The target was an N-acetyltransferase domain-containing protein from Rhodobacterales. Its binding site combined parts of two helices with neighbouring loops and the C-terminal strand.

Target sequence: MVSSTTRADSLCYRRSGSADAETVFDLVTASVSRLTPAPYPPQVVASWMAGRSPADYLADCSNGEIWIAEAGGRPVGFSHGVPGEIKRLFVAAGDTGRGAGAGLMQRALEDALPNGSGHVRIEATLNAVPFYAKWGFSETGRGVFPGRDPNLPQIDVVILERTF

The starting design was a helical minibinder of 79 residues: DAERDRRFDGLKLVFQQVPDPEGRRRLLRIALRVYGADSAEERERLEAEFLDELRAAFAAEGRSDAEAVSLFERNRRRQ

This is the structural model for those sequences.
Amino acid sequence: MVSSTTRADSLCYRRSGSADAETVFDLVTASVSRLTPAPYPPQVVASWMAGRSPADYLADCSNGEIWIAEAGGRPVGFSHGVPGEIKRLFVAAGDTGRGAGAGLMQRALEDALPNGSGHVRIEATLNAVPFYAKWGFSETGRGVFPGRDPNLPQIDVVILERTF
Amino acid sequence: DAERDRRFDGLKLVFQQVPDPEGRRRLLRIALRVYGADSAEERERLEAEFLDELRAAFAAEGRSDAEAVSLFERNRRRQ
């Protein structure tokens, strides 16, 4: 007997609204929590999330700047591109094999390239470098993201760039 | 990978011939989906979608359908 495949879980993408701020925060929290102990020590992940809340995403969500990927109506990831930059891209850990990353990347790049061409910069977490490399991005430097708690360590990032 | 880059560059040469910024943005959207495609089958389907959108952009400018097809095919062969 051939096992059935799940047909209902095709990916859909939509723009955010103000009601999505908590969903986006939860996706970030879940994704960042999996970055310890590798590539980041627990204190770095704590630094990243310290003092953050859904309110941090409310403006971006309300403006419709965020793309949300859904599988059967369930949010599985989001991305946020602005002219010249991809600011964020997160896929829920249980959903990384569905192609949501590629769909979110395509949409972030559409927003990063409003005139059809141009320079795009990403401050990527250490784990994400191979993903962005598939899109032609190259490392041009290293940087740090300071957390909101000065008693916790900074977050190391990789500066990635490409001209489209 | 270099092959994906060459394919994207070919599509970019095509959509740069569309003077309308909205037309270029629509074609860019499809070109990025071609770039991200995981199989030859998906890529070929998206390239057909790109050609359809290019034909629509040319029609909106009063340019011939044959010109759109020719431009697309010339740049496809260069890869």

On the target, the helices contributed Gln106, Leu109, Glu110, Lys134 and Trp135, the loops Leu113, Pro114, Gly116 and Gly136, and the strand Arg162 and Phe164. The binder faced this surface with its first two helices. All structures and outcomes described here were computed, and no affinity was measured. Each mutant carried one mutation in the binder and was compared with the parent, the best design up to that point.

Tyr35→Phe appeared, in the prediction, to impair binding. In the binder's second helix, Tyr35 had rested against target Trp135 and hydrogen-bonded to Arg162 and the Gly136 backbone. The mutant could not be placed reliably on the target, suggesting that an aromatic ring here benefited from its hydroxyl.

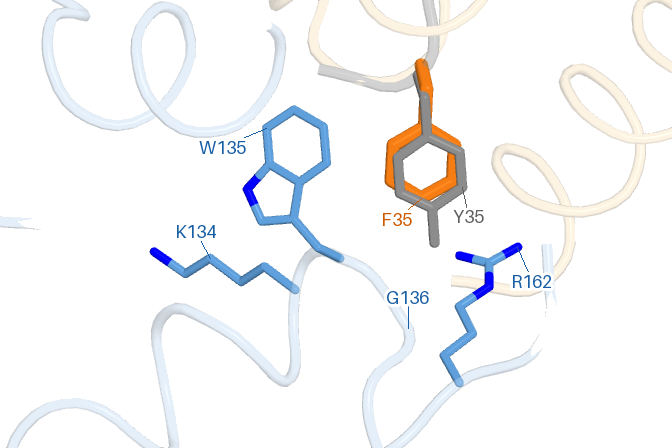
Tyr35→Phe near target Trp135, Gly136 and Arg162, with the old side chain in gray, the new one in orange and target residues in blue. Dashes in these pictures mark polar contacts in a single prediction; a bond that most other predictions lack is treated as absent in the text.

With Phe50→Tyr installed, the binder was predicted to be about equivalent to the parent. Neither side chain at this third-helix position made a consistent contact with the target, so the added hydroxyl presumably had little to influence.

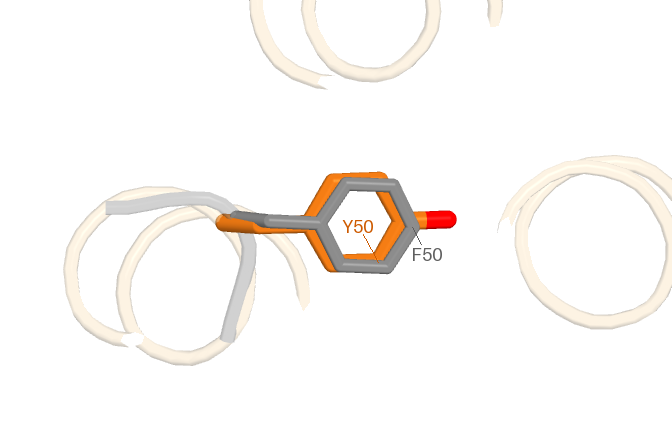
Phe50→Tyr, with no target residue close enough to be drawn.

Judged against the parent, the Leu28→Phe mutant had a firmer predicted hold on the target. Both side chains lay against target Leu113 and Gly116 from the second helix. The broader ring may have covered this patch more fully, since glycine leaves room for a neighbour to approach the backbone. This mutant became the parent.

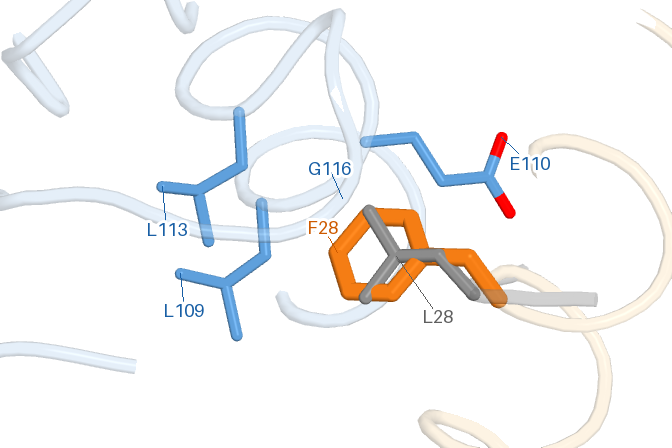
Leu28→Phe beside target Leu109, Glu110, Leu113 and Gly116.

Arg25→Lys was evaluated next, and its computed binding was about as tight as the parent's. Arg25, in the second helix, had donated a hydrogen bond to the backbone of target Pro114, whereas lysine found no lasting partner. That bond apparently contributed little in this design, and arginine was retained.

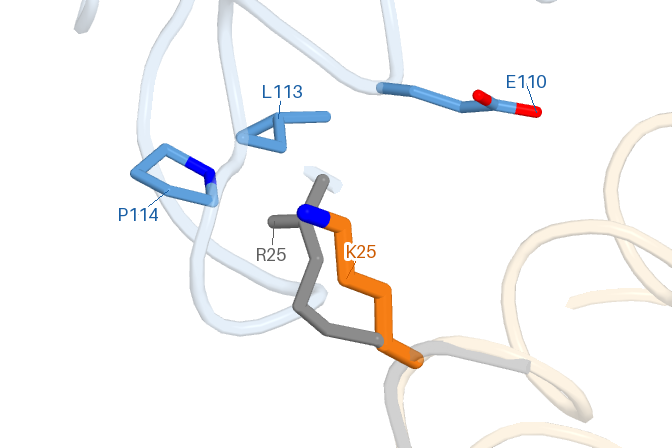
Arg25→Lys near target Glu110, Leu113 and Pro114.

When Phe8→Arg was tested, it came out far behind the parent in predicted binding. Phe8, in the first helix, had packed against target Phe164, and the mutant yielded no dependable model of the complex. Replacing an aromatic partner with a positive charge, close to target Arg162, probably removed an important hydrophobic anchor.

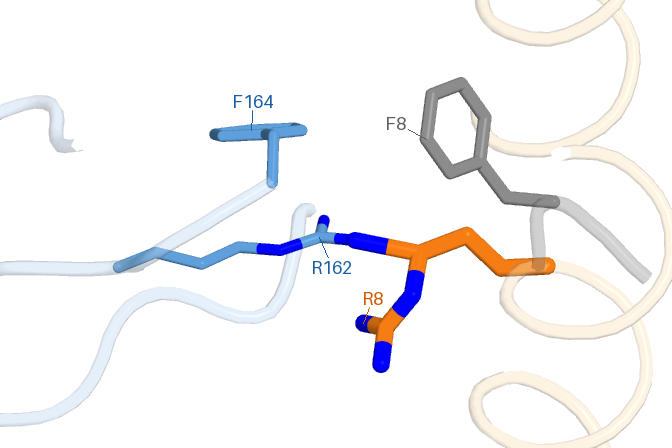
Phe8→Arg beside target Arg162 and Phe164.

Given Leu32→His, the mutant was expected to fall far short of the parent in binding. Leu32 had extended from the second helix onto target Gln106 and Leu109, but with histidine the binding arrangement became uncertain. A polar imidazole was likely a poor substitute for an aliphatic side chain against the target's leucine.

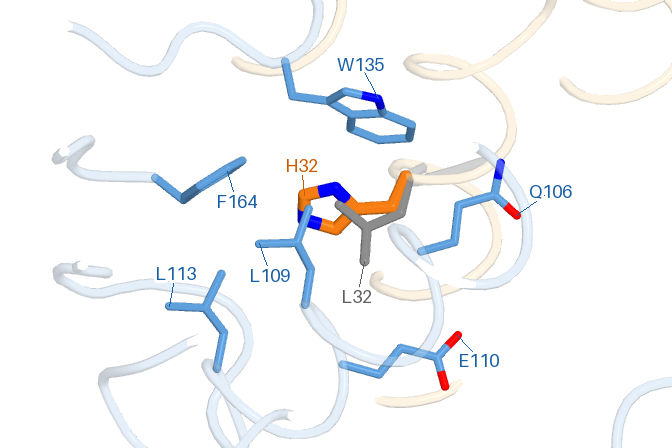
Leu32→His laid onto the parent's pose, near target Gln106, Leu109, Glu110 and Leu113.

Tyr35→Phe, now made alongside Phe28, again appeared to weaken predicted binding. This time the complex could be modelled. Phenylalanine kept the contact with target Trp135 but lost the packing against Arg162 and the hydrogen bonds to Arg162 and Gly136, seemingly with nothing to compensate.

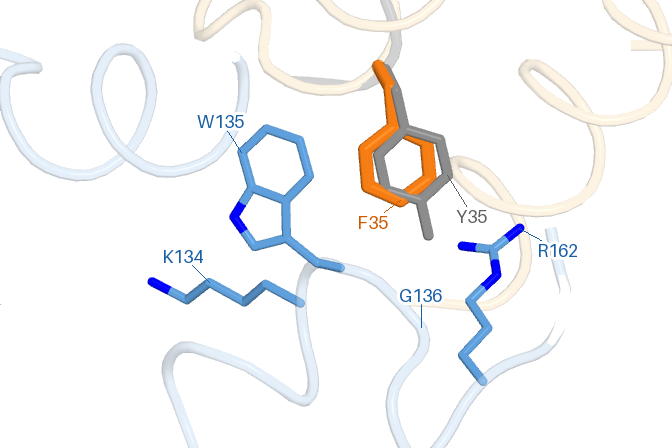
Tyr35→Phe among target Lys134, Trp135, Gly136 and Arg162.

With Tyr35→Trp installed, the binder was predicted to be far inferior. Tyrosine's contacts with target Trp135, Gly136 and Arg162 gave way to a complex with no well-defined geometry. The indole may have been too bulky for this space, and it could not offer a polar group in the same place as the hydroxyl.

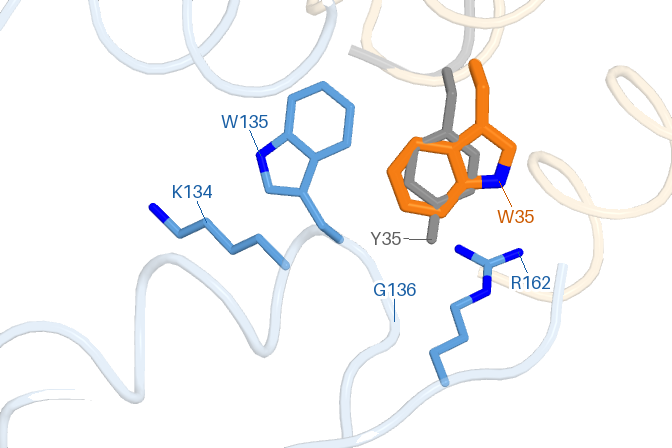
Tyr35→Trp among target Lys134, Trp135, Gly136 and Arg162.

Relative to the parent, the modelled hold of the Arg33→Leu mutant was much looser. Arg33, in the second helix, had lain against target Gln106, and the mutant had no reliable placement. A long side chain with a polar tip may have suited the glutamine better, although this contact alone did not explain so large a loss.

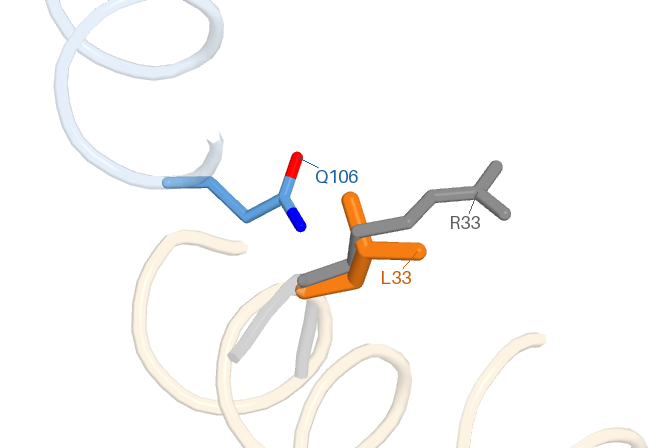
Arg33→Leu beside target Gln106.

Evaluation of Phe15→Tyr gave a much tighter predicted binder than the parent. From the first helix, Phe15 had only grazed target Gly116, whereas tyrosine packed against it and hydrogen-bonded to its backbone. The added hydroxyl probably turned a marginal contact into a directional anchor on the loop. Tyr15 was carried forward with Phe28.

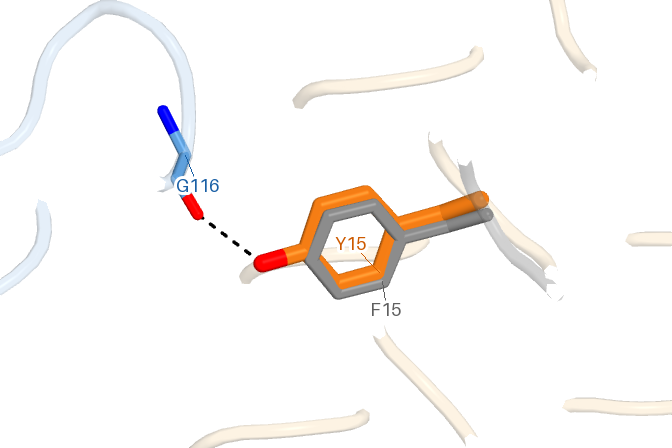
Phe15→Tyr beside target Gly116.

On testing, Tyr35→Leu came out ahead of the parent in predicted binding. Leucine kept the packing on target Trp135 but gave up the contacts with Gly136 and Arg162. Elsewhere, binder Arg4 came to rest against target Lys134, and binder Arg25 gained hydrogen bonds to the backbones of target Glu110 and Leu113, while binder Tyr15 lost its packing on Gly116. The smaller side chain may have let the binder settle differently, repaying the lost hydrogen bonds in a way that phenylalanine had not. Leu35 was incorporated into the parent.

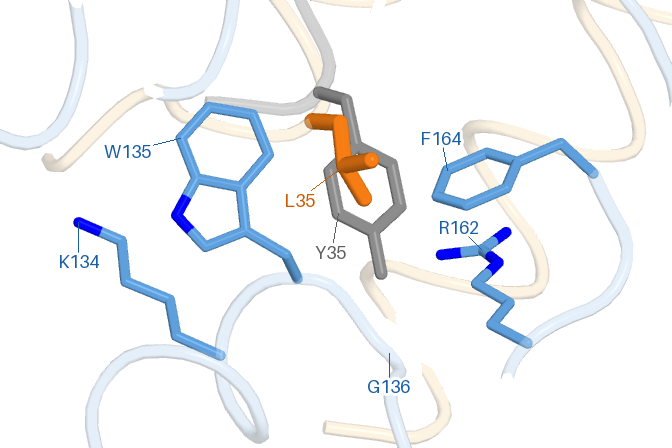
Tyr35→Leu near target Trp135, Gly136, Arg162 and Phe164.

Given Arg29→His, binding was expected to fall short of the parent's. Histidine still touched target Glu110 from the second helix but, being shorter and mostly uncharged, did not reproduce arginine's salt bridge. Binder Arg25 also lost its hydrogen bonds to the backbones of target Glu110, Leu113 and Pro114, suggesting that the salt bridge had helped to position this stretch of helix.

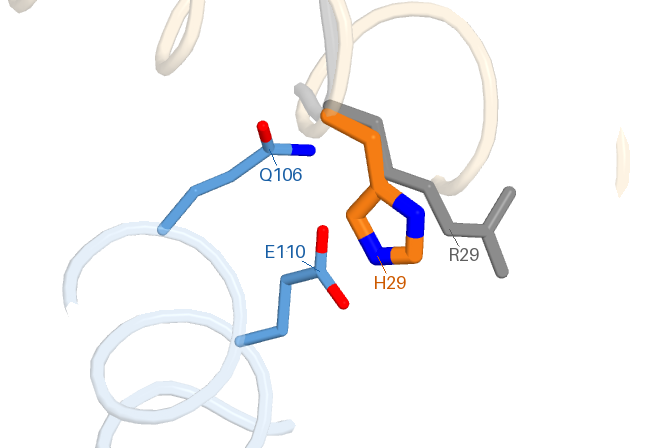
Arg29→His beside target Gln106 and Glu110.

Asp5→Ser appeared to leave computed binding essentially unchanged. In the first helix, aspartate's salt bridge with target Arg162 was replaced by a hydrogen bond from serine to the same residue. A neutral polar partner therefore seemed sufficient, though the parent kept Asp5.

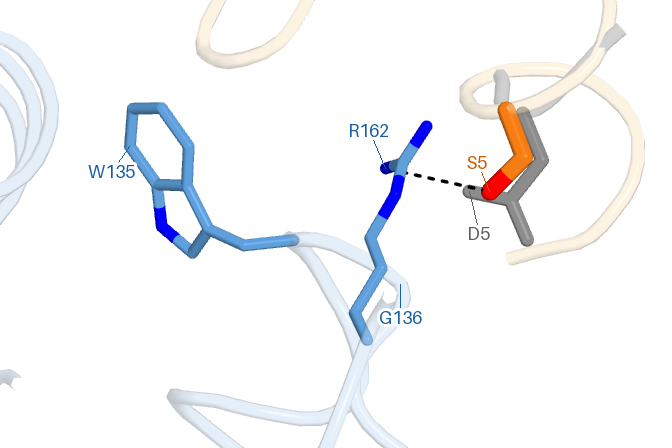
Asp5→Ser near target Trp135, Gly136 and Arg162.

With Leu32→Glu installed, the binder was predicted to be greatly inferior. Leucine had contacted target Gln106, Leu109 and Glu110, and the mutant could not be positioned with confidence. A carboxylate here would probably have been both partly buried against Leu109 and repelled by Glu110.

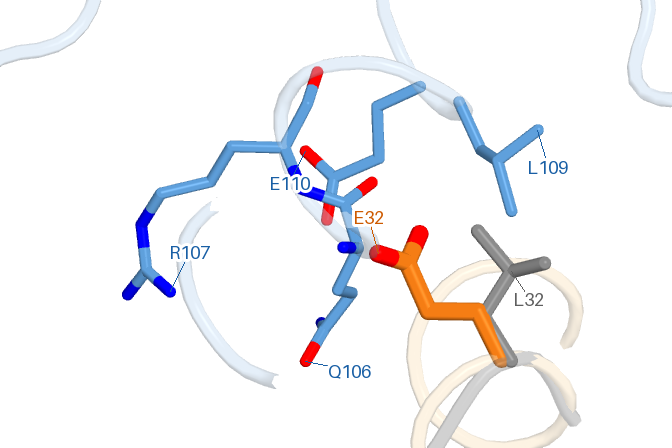
Leu32→Glu laid onto the parent's pose, near target Gln106, Arg107, Leu109 and Glu110.

Compared with the parent, the Leu35→Phe mutant had a far looser predicted hold. The ring touched target Arg162 as well as Trp135, but three binder contacts disappeared elsewhere: Arg4 against target Lys134, Lys12 against Phe164, and the hydrogen bond from Arg25 to the Glu110 backbone. Phenylalanine may have disturbed the seating that leucine allowed, without supplying tyrosine's hydrogen bonds.

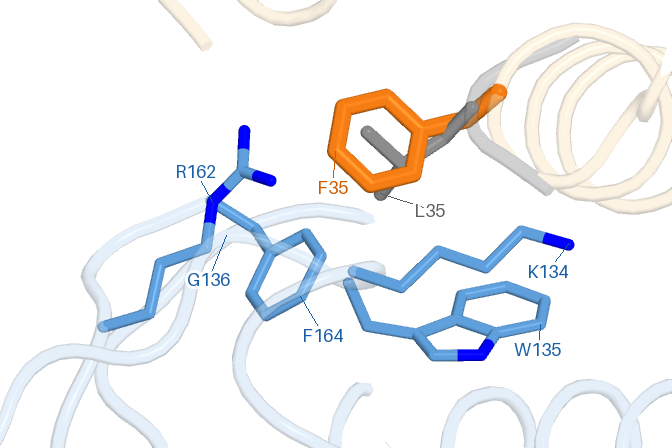
Leu35→Phe near target Lys134, Trp135, Arg162 and Phe164.

Leu32→His was re-evaluated with Tyr15 and Leu35 present, and its predicted binding was far weaker than the parent's. Leucine's packing on target Gln106, Leu109 and Glu110 again gave way to an unresolved complex. Gains elsewhere had apparently not relieved the need for a nonpolar side chain here.

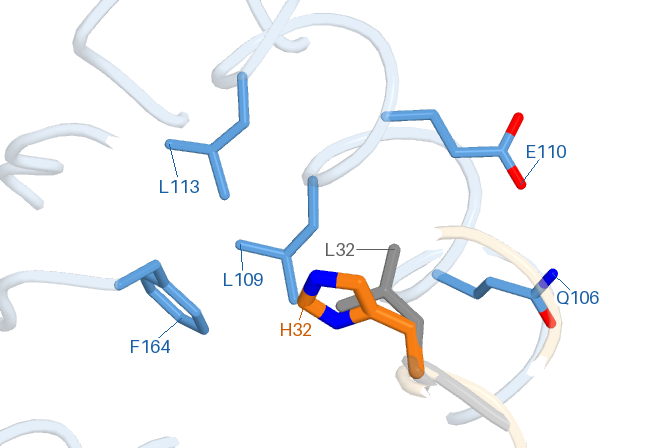
Leu32→His laid onto the parent's pose, near target Gln106, Leu109, Glu110 and Phe164.

The best design overall thus carried Phe15→Tyr/Leu28→Phe/Tyr35→Leu. Its interface was modelled with confidence, and its predicted binding far surpassed that of the starting design.

Final sequence: DAERDRRFDGLKLVYQQVPDPEGRRRLFRIALRVLGADSAEERERLEAEFLDELRAAFAAEGRSDAEAVSLFERNRRRQ

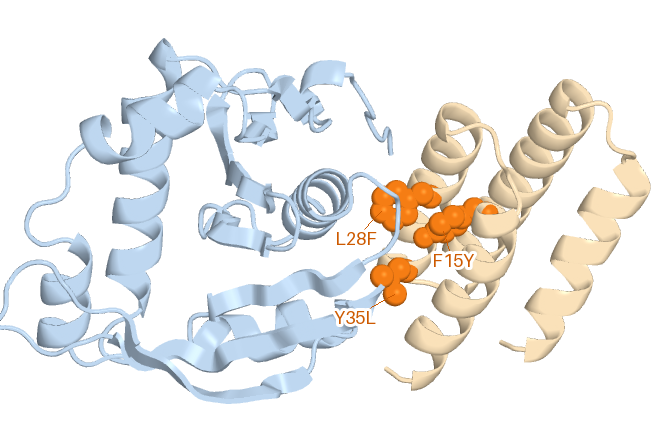
The final complex, with the target in pale blue, the binder in pale orange and the side chains that differ from the start as orange spheres.

Taken together, the predictions favored a set of hydrophobic anchors on the binder: Phe8 against target Phe164, Phe28 over Leu113 and Gly116, Leu32 against Leu109 and its neighbours, and Leu35 on Trp135. Around these, they favored polar groups that reached specific partners, notably the Tyr15 hydroxyl at the target's Gly116 backbone and the Arg29 charge at Glu110, together with Arg33 alongside Gln106. Binder positions 5, 25 and 50 each tolerated the one substitution tried, although Arg25 was tested before it gained its additional hydrogen bonds.

The predictions argued against a positive charge at binder position 8, polar or acidic side chains at 32, histidine at 29 and leucine at 33. At position 35 they disfavored phenylalanine and tryptophan, and in the one background where leucine was compared with tyrosine, they preferred the compact aliphatic side chain to the hydrogen-bonding ring.